# Fitting an antibody to a PWWP domain

The antibody covers a mixed surface on the PWWP domain of Schizosaccharomyces pombe PWWP domain-containing protein 3. Its heavy variable domain (VH) lies over strands and loops rich in aromatic rings, leucines and prolines, while its light variable domain (VL) reaches a charged strand and a helix.

Target sequence: NGEYVLAKMSSFPWWPARVASQKSIPTEVRERLKRNFRMDNGIFVQFLPSRDYAIISSSNVLPLTVD

Starting antibody: VH: QVQLVQSGAEVKKPGASVKVSCKASGYTSTNYFINWMRQAPGQGLEWMGWIFVPVGYPTYADKFQGRVTFTLDTSISTAYMELSRLRSDDTAVYYCARTLEETPPYFDYWGQGTLVTVSS VL: DVVMTQSPLSLPVTLGQPASISCRSSQSLLSIIGENLLHWYLQKPGQSPQLLIYLASNRYSGVPDRFSGSGSGTDFTLKISRVEAEDVGVYYCMQGMFPPLTFGQGTKLEIK

Predicted structure:
């Protein structure tokens, strides 16, 4: 759906993902995300290729490039 | 019909490098990963890493970090795996396999395999 | 790394009889969207591996319905309801959730 990014979670390397709009995520998944990540202003991402979701602070999201 | 066709068998000396190609055909989208696996004689499968084709972004398993490089030539729909500083225990059949970005993350199409033999 | 443990490693089966292969993961493979990122492959003698089951329980296109997968989280099973001669080969489970992607050791199915 959204742009390709690299997203960083604390114990993982920078990882490929897509930015996901909250509306594109099924309601029950979105509610689980909000409980698990407890972040008010984070960016929703879908990791590739697993398609698992997370909420990531904007400082931990970068454009996906090889340069 | 989707196919992954790999380059032919290679015989190498210890210390050399090998570059295996994997050409994708019959697929109209570039939204996929090319995975690389190897299988030593009589052994199981070992994942070496993948390259995300839309961007050309490689990820390497730690065991191979520093010795393996994945590249693409998108003009001919071909992925490459180069393994350097070869040793005898790198003797294996090397496979490429596809994972689609927007489907469950499995390997639906595999190349035919490329035997790389490293002998002194 | 996530360790994938298959059992048994050698599986001699009489033609027409059922077969069952267990795969255990050292970490849960259940994603937040409710998918188990566990896949099964068959490598027939002299061939590349081929996908049989994806997401624990879904048969890939063209796979006969005598193959079924089940399980969730850390414990998974592949079953063949009636083994045929063409089913001979090595079966691998693979987790697709945490890089490095890892395979079980393989289960060699043979006709006895």

The structures and outcomes here are all computed predictions, with no binding measured. Numbering runs sequentially along each chain. Antibody residues are marked VH or VL, and unmarked residues belong to the target. Each mutant is made from, and compared with, the best design so far, called the reference.

## 1. VH P54V

In which direction does VH P54V shift affinity?

Result: Neither; predicted affinity is about the same, and the reference stays. Valine keeps proline's contact with target Y4 and also reaches V66. VH N31 gains a hydrogen bond to Y4, but VH F52 and VH Y57 leave L64, so gains and losses may cancel.

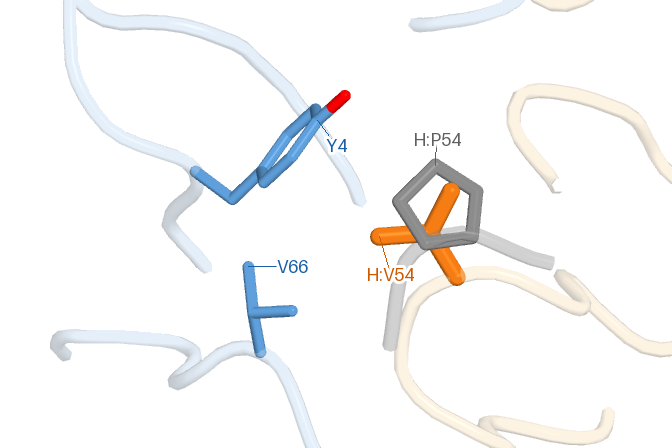
VH P54V beside target Y4 and V66, with the old side chain gray, the new one orange and target residues blue. Dashes in these pictures mark polar contacts in a single prediction; the text counts only contacts that most of the models share.

## 2. VH F33L and VH E101D

Would VH F33L with VH E101D strengthen the grip?

Result: No, the predicted grip weakens slightly. Phenylalanine rests against target L48 and P49, whereas leucine only grazes P49. Aspartate keeps glutamate's hydrogen bond to Y4 and salt bridge with R18 but loses L48. Both side chains shrink, which may loosen the fit.

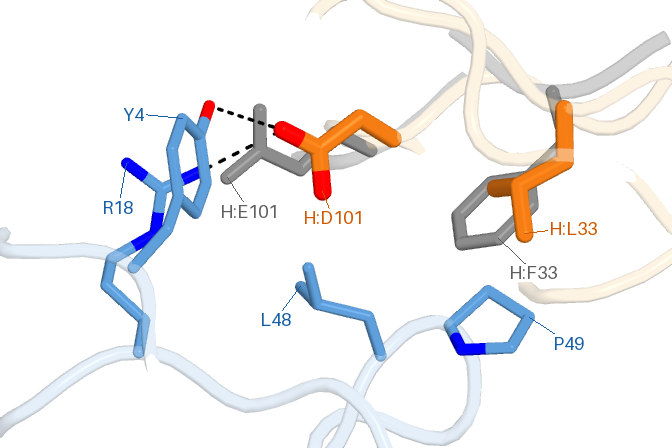
VH E101D and VH F33L with target Y4, R18, L48 and P49.

## 3. VH N31F and VH T99F

Do VH N31F and VH T99F damage the interface?

Result: Yes, binding is expected to suffer. In the reference, VH N31 skims target Y4 and R18, and VH T99 sits against P49. The mutant cannot be placed reliably, so its contacts offer no explanation.

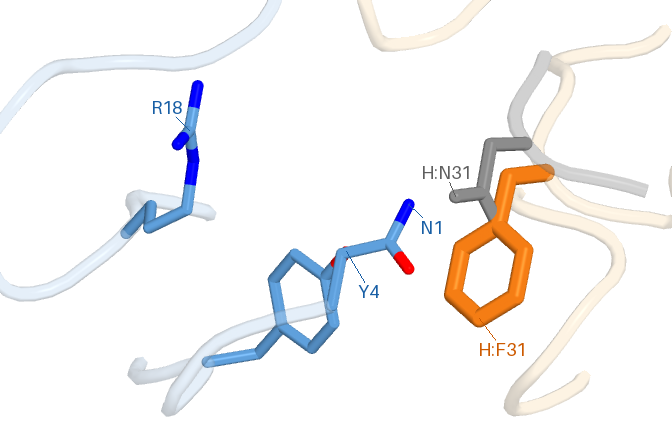
VH N31F with target N1, Y4 and R18.

## 4. VH V55Y

Will the target be bound less tightly after VH V55Y?

Result: No, far more tightly in the prediction, and this mutant becomes the reference. Valine in CDR-H2 touches target L64 and T65; tyrosine keeps both and extends to Y4 and V66. VH F33 and VH F52 also gain P16, and VH N31 hydrogen-bonds to Y4. With these neighbours, the larger ring may help seat VH on the mostly hydrophobic patch.

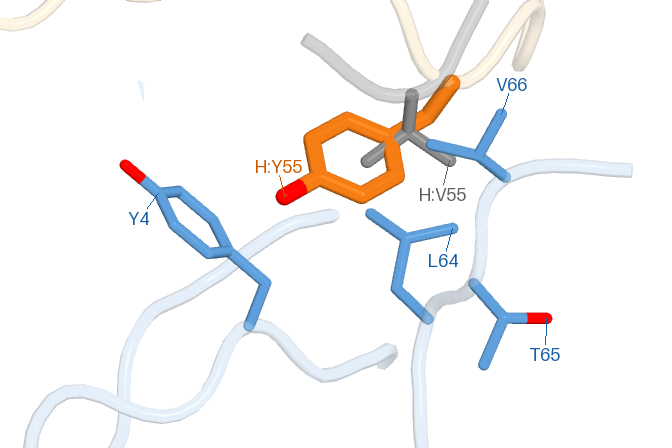
VH V55Y with target Y4, L64, T65 and V66.

## 5. VH F33W

Does the VH F33W mutant outperform the reference?

Result: No, it is predicted to underperform. Tryptophan retains target L48 and P49 but gives up P16, while VH F52 loses P16 and L48. The bulkier ring may disturb its neighbour's fit.

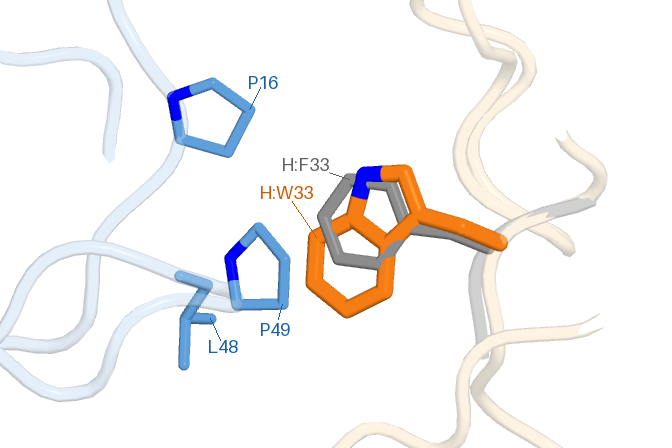
VH F33W with target P16, L48 and P49.

## 6. VH F33I, VH P104W, VL G96D and VL P99M

What verdict describes the effect of combining VH F33I, VH P104W, VL G96D and VL P99M?

Result: Decline, and the predicted loss is large. In the reference, VH F33 meets target P16, L48 and P49, and VL P99 meets W15; VH P104 and VL G96 only brush R51 and S50, respectively. No dependable binding arrangement emerges for the mutant, and no single mutation can be blamed.

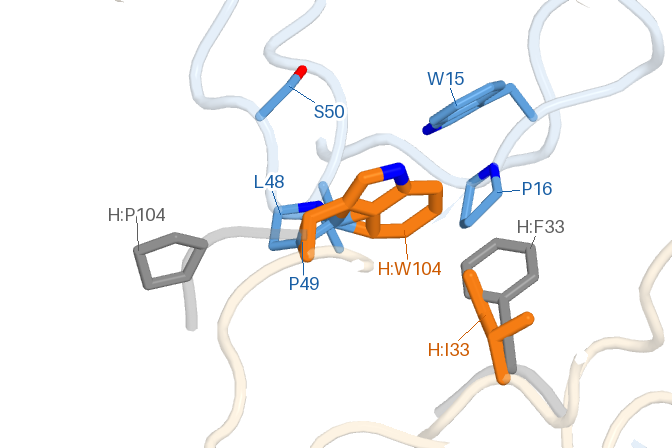
VH P104W and VH F33I with target W15, P16, L48, P49 and S50, the old binder overlaid on the new pose.

## 7. VL S31N and VL I33Y

Which way do VL S31N and VL I33Y move affinity?

Result: Downward; predicted affinity drops. Tyrosine trades isoleucine's hydrophobic contacts with target V29 and Y53 for hydrogen bonds to Q46 and the R51 backbone. The faint contact at VL position 31 moves from D52 to R51, and VL I32 loses its backbone hydrogen bond to R32. The new polar bonds may not repay the lost hold on the helix.

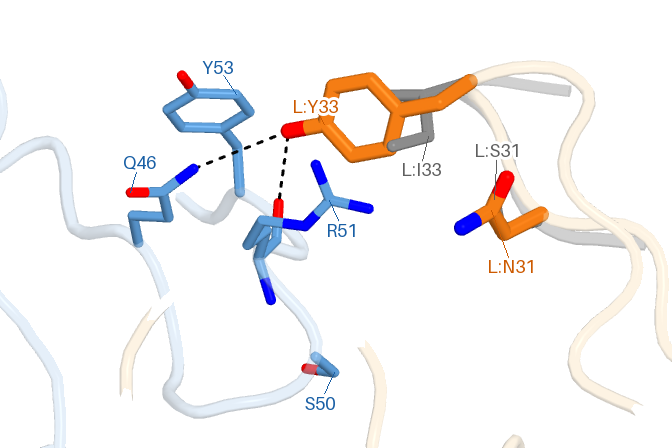
VL I33Y and VL S31N with target Q46, S50, R51 and Y53, the old binder overlaid on the new pose.

## 8. VL I33M

Would VL I33M tighten the antibody's hold?

Result: No, the modelled hold weakens. Methionine meets target V29 and Y53 just as isoleucine does, and the other contact changes are gains. The contacts do not explain this decline.

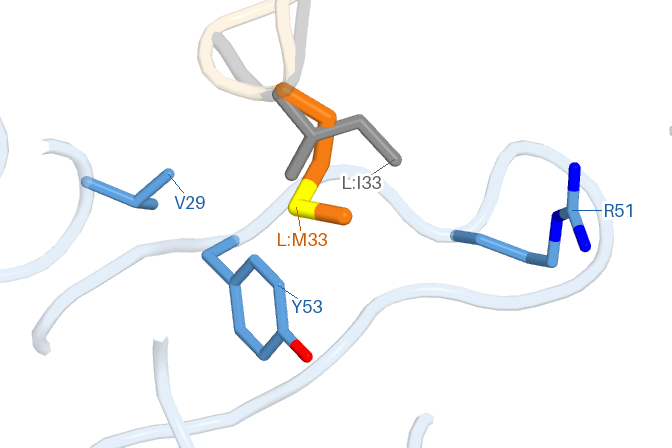
VL I33M with target V29, R51 and Y53.

## 9. VH P104Y and VH P105G

Can you tell whether VH P104Y with VH P105G harms the interface?

Result: No harm; predicted binding improves, and this mutant becomes the reference. VH P104 hardly reaches target R51, whereas tyrosine lies against it and forms a backbone-to-backbone hydrogen bond with P49. Glycine gives up most of the contact VH P105 has with P49 and S50, and VL E35 loses its salt bridge with R51. Replacing both rigid prolines may let CDR-H3 settle better, though neither mutation is tested alone.

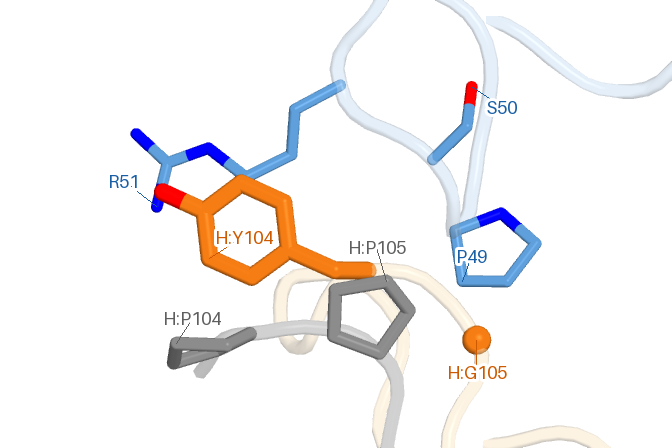
VH P104Y and VH P105G with target P49, S50 and R51.

## 10. VH N31H, VH P54V, VH G56R and VL S31T

Is the target held less tightly after VH N31H, VH P54V, VH G56R and VL S31T?

Result: No, slightly more tightly by prediction, and all four pass into the reference. Histidine preserves asparagine's hydrogen bond to target Y4 and adds packing against it. Valine touches V66 more lightly than proline, arginine brushes D67 where glycine has no stable contact, and threonine keeps serine's contact with D52. The Y4 packing may help, but the credit cannot be divided.

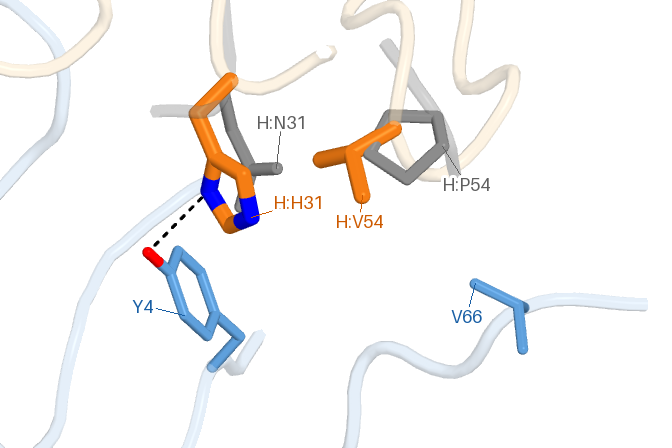
VH N31H and VH P54V with target Y4 and V66.

## 11. VL M97K

Is it fair to say that VL M97K outperforms the reference?

Result: No, predicted binding is on par, and the reference stays. Both side chains only skim target F12 and D52, and lysine forms no salt bridge. The position seems too peripheral for the added charge to matter.

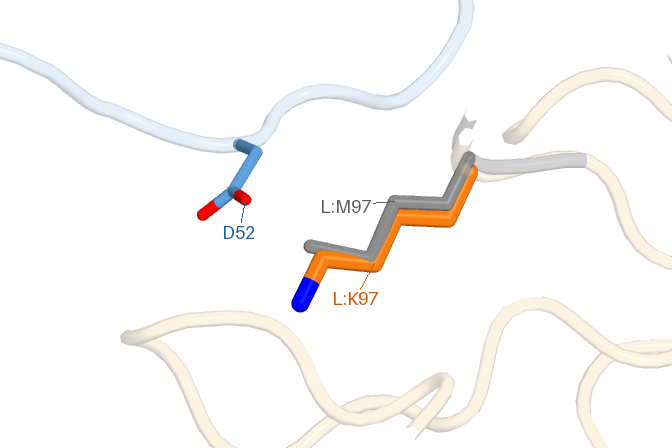
VL M97K with target D52.

## 12. VL I33M and VL L101P

What effect do VL I33M and VL L101P have on binding?

Result: None of note is predicted, and neither is kept. Methionine retains target V29 and Y53 but loses R51, while VL position 101 has no lasting contact before or after. The earlier cost of VL I33M does not show here, perhaps because its surroundings differ.

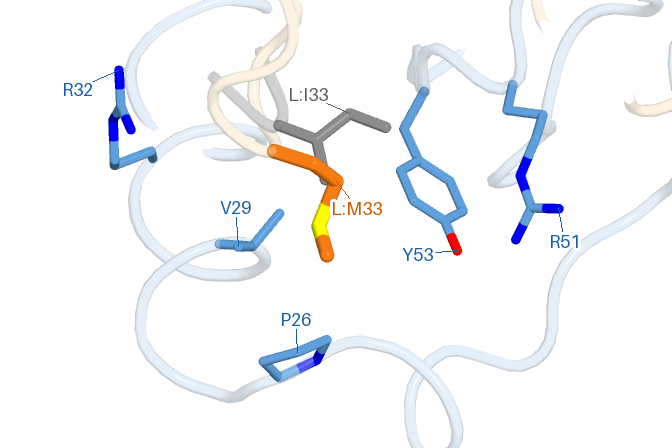
VL I33M with target P26, V29, R32, R51 and Y53.

## 13. VH Y55V

In which direction would you expect VH Y55V to shift affinity?

Result: Neither; computed affinity is roughly unchanged, and tyrosine stays. Valine keeps target Y4, L64 and V66 but loses T65. Beside it, VH V54 gains Y4 and a backbone hydrogen bond with D67, and VH R56 settles against D67. These neighbours have changed since mutant 4 and may now compensate for the missing ring.

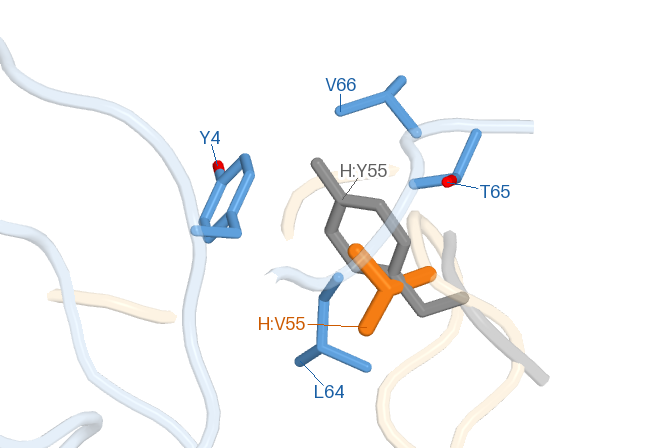
VH Y55V with target Y4, L64, T65 and V66.

## 14. VL I33M and VL F98Y

Would VL I33M with VL F98Y strengthen the grip?

Result: No, modelled binding stays roughly where it is, and neither is kept. Methionine exchanges target R51 for P26, and tyrosine meets F12 as phenylalanine does. R51 gains a salt bridge with VH E102 and a hydrogen bond with VH Y104, without evident net benefit.

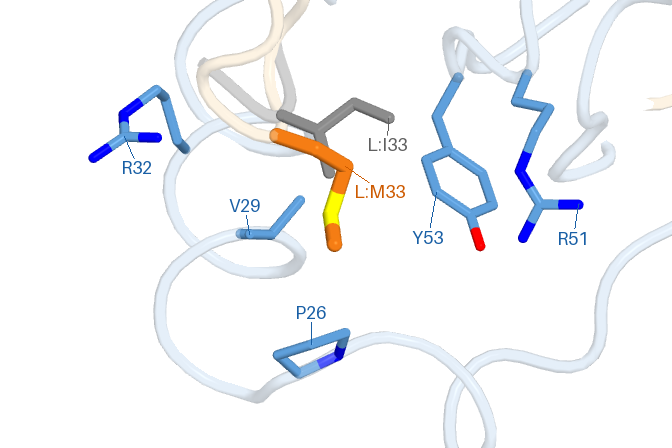
VL I33M with target P26, V29, R32, R51 and Y53.

## 15. VL G96A

Does VL G96A damage the interface?

Result: No, binding is expected to hold, and the reference is unchanged. Glycine has no consistent target contact, and alanine just grazes S50. There appears to be room for a methyl group but little for it to do.

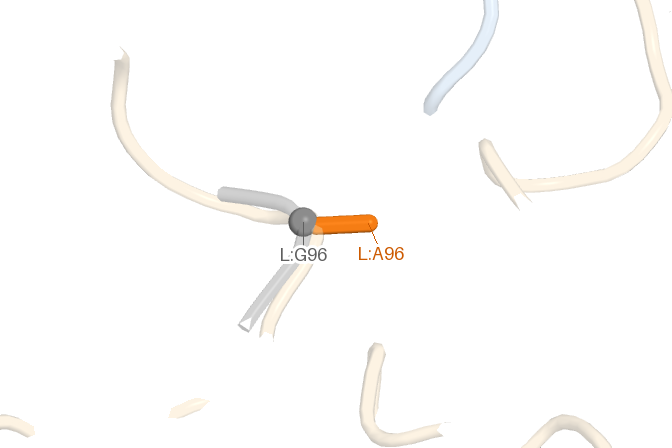
VL G96A, with no target residue near enough to draw.

## 16. VH H31W and VH V54F

Will the target be bound less tightly after VH H31W and VH V54F?

Result: Yes, far less tightly in the prediction. Tryptophan still lies against target Y4 but lacks histidine's hydrogen bond, while phenylalanine makes fuller contact with V66 than valine does. The lost bond or the added bulk could be responsible; this pair cannot distinguish them.

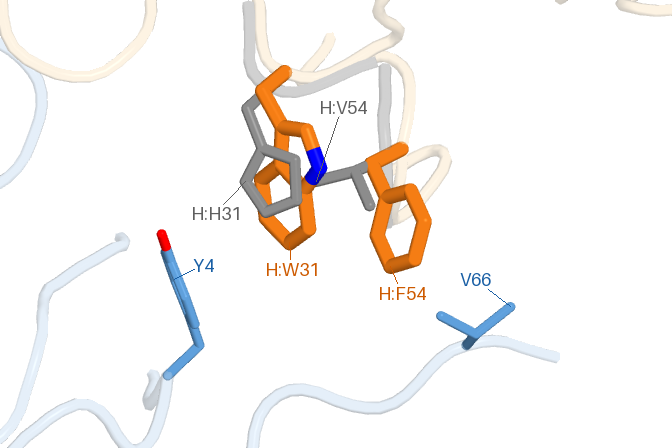
VH H31W and VH V54F with target Y4 and V66.

## 17. VH Y55V and VH E102D

Does the mutant with VH Y55V and VH E102D outperform the reference?

Result: No, predicted performance is on par, and the reference stays. Valine again loses target T65 as its neighbours engage D67. Aspartate drops glutamate's salt bridge with R18 and only brushes P49 and R51, suggesting that this bridge is dispensable here.

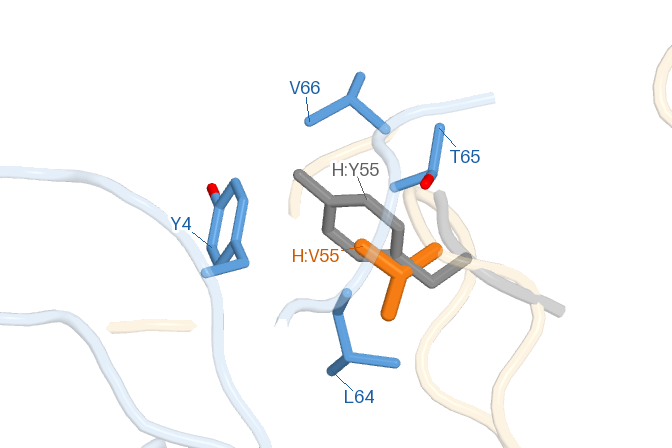
VH Y55V with target Y4, L64, T65 and V66.

## 18. VH F52I

Which verdict sums up the effect of VH F52I on binding?

Result: Decline, and a steep one in the prediction. Phenylalanine spans target Y4, P16, L48 and L64, whereas isoleucine reaches only P16. VH H31 also loses its hydrogen bond and packing with Y4, and VH Y55 leaves T65. The ring probably both fills this hydrophobic patch and steadies its neighbours.

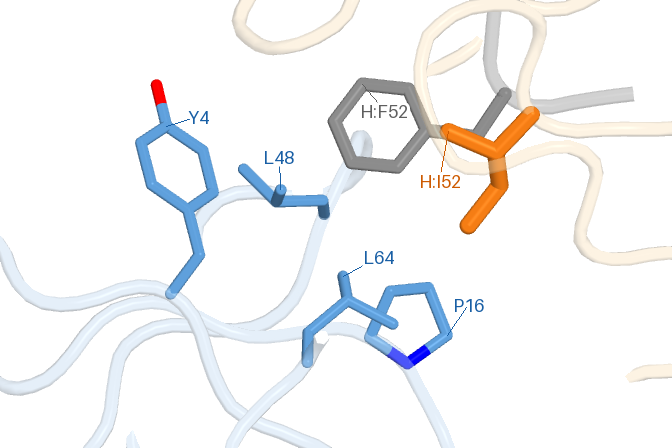
VH F52I with target Y4, P16, L48 and L64.

## The best design

Mutant 10 is the best overall, with a confidently modelled interface and far better predicted binding than the start. It carries VH N31H, VH P54V, VH V55Y, VH G56R, VH P104Y, VH P105G and VL S31T.

Final antibody: VH: QVQLVQSGAEVKKPGASVKVSCKASGYTSTHYFINWMRQAPGQGLEWMGWIFVVYRYPTYADKFQGRVTFTLDTSISTAYMELSRLRSDDTAVYYCARTLEETYGYFDYWGQGTLVTVSS VL: DVVMTQSPLSLPVTLGQPASISCRSSQSLLTIIGENLLHWYLQKPGQSPQLLIYLASNRYSGVPDRFSGSGSGTDFTLKISRVEAEDVGVYYCMQGMFPPLTFGQGTKLEIK

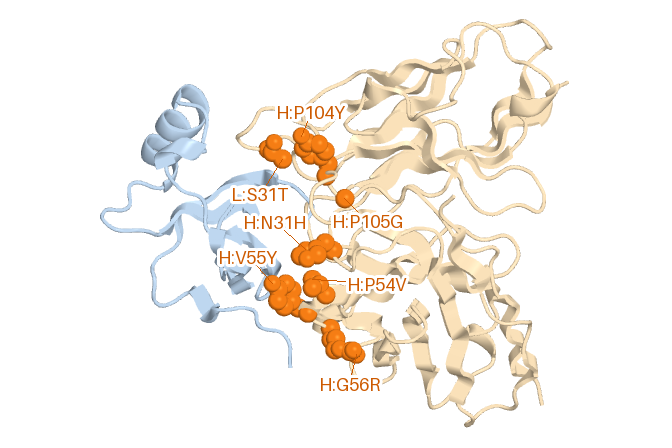
The final complex, with the target pale blue, the antibody pale orange and side chains that differ from the start as orange spheres.

## What this target wants

The predictions favor well-fitted aromatic rings on the patch formed by target Y4, P16, L48, P49 and L64. Phenylalanine does far better than isoleucine at VH 52 and better than tryptophan at VH 33. Tyrosine suits VH 55, although valine does about as well in the later reference, which includes VH V54 and VH R56.

Around this core, the favored design has histidine at VH 31 hydrogen-bonding to Y4, and tyrosine and glycine at VH 104 and VH 105 beside P49 and R51. Isoleucines at VL 32 and VL 33 cover the helix and Y53, and no replacement tried at VL 33 improves predicted binding.

The predictions argue against removing the VH F52 ring, enlarging VH F33, or pairing a bulky aromatic at VH 31 with another at VH 54 or VH 99. They show little return from changes at the fringe, such as VL G96A and VL M97K.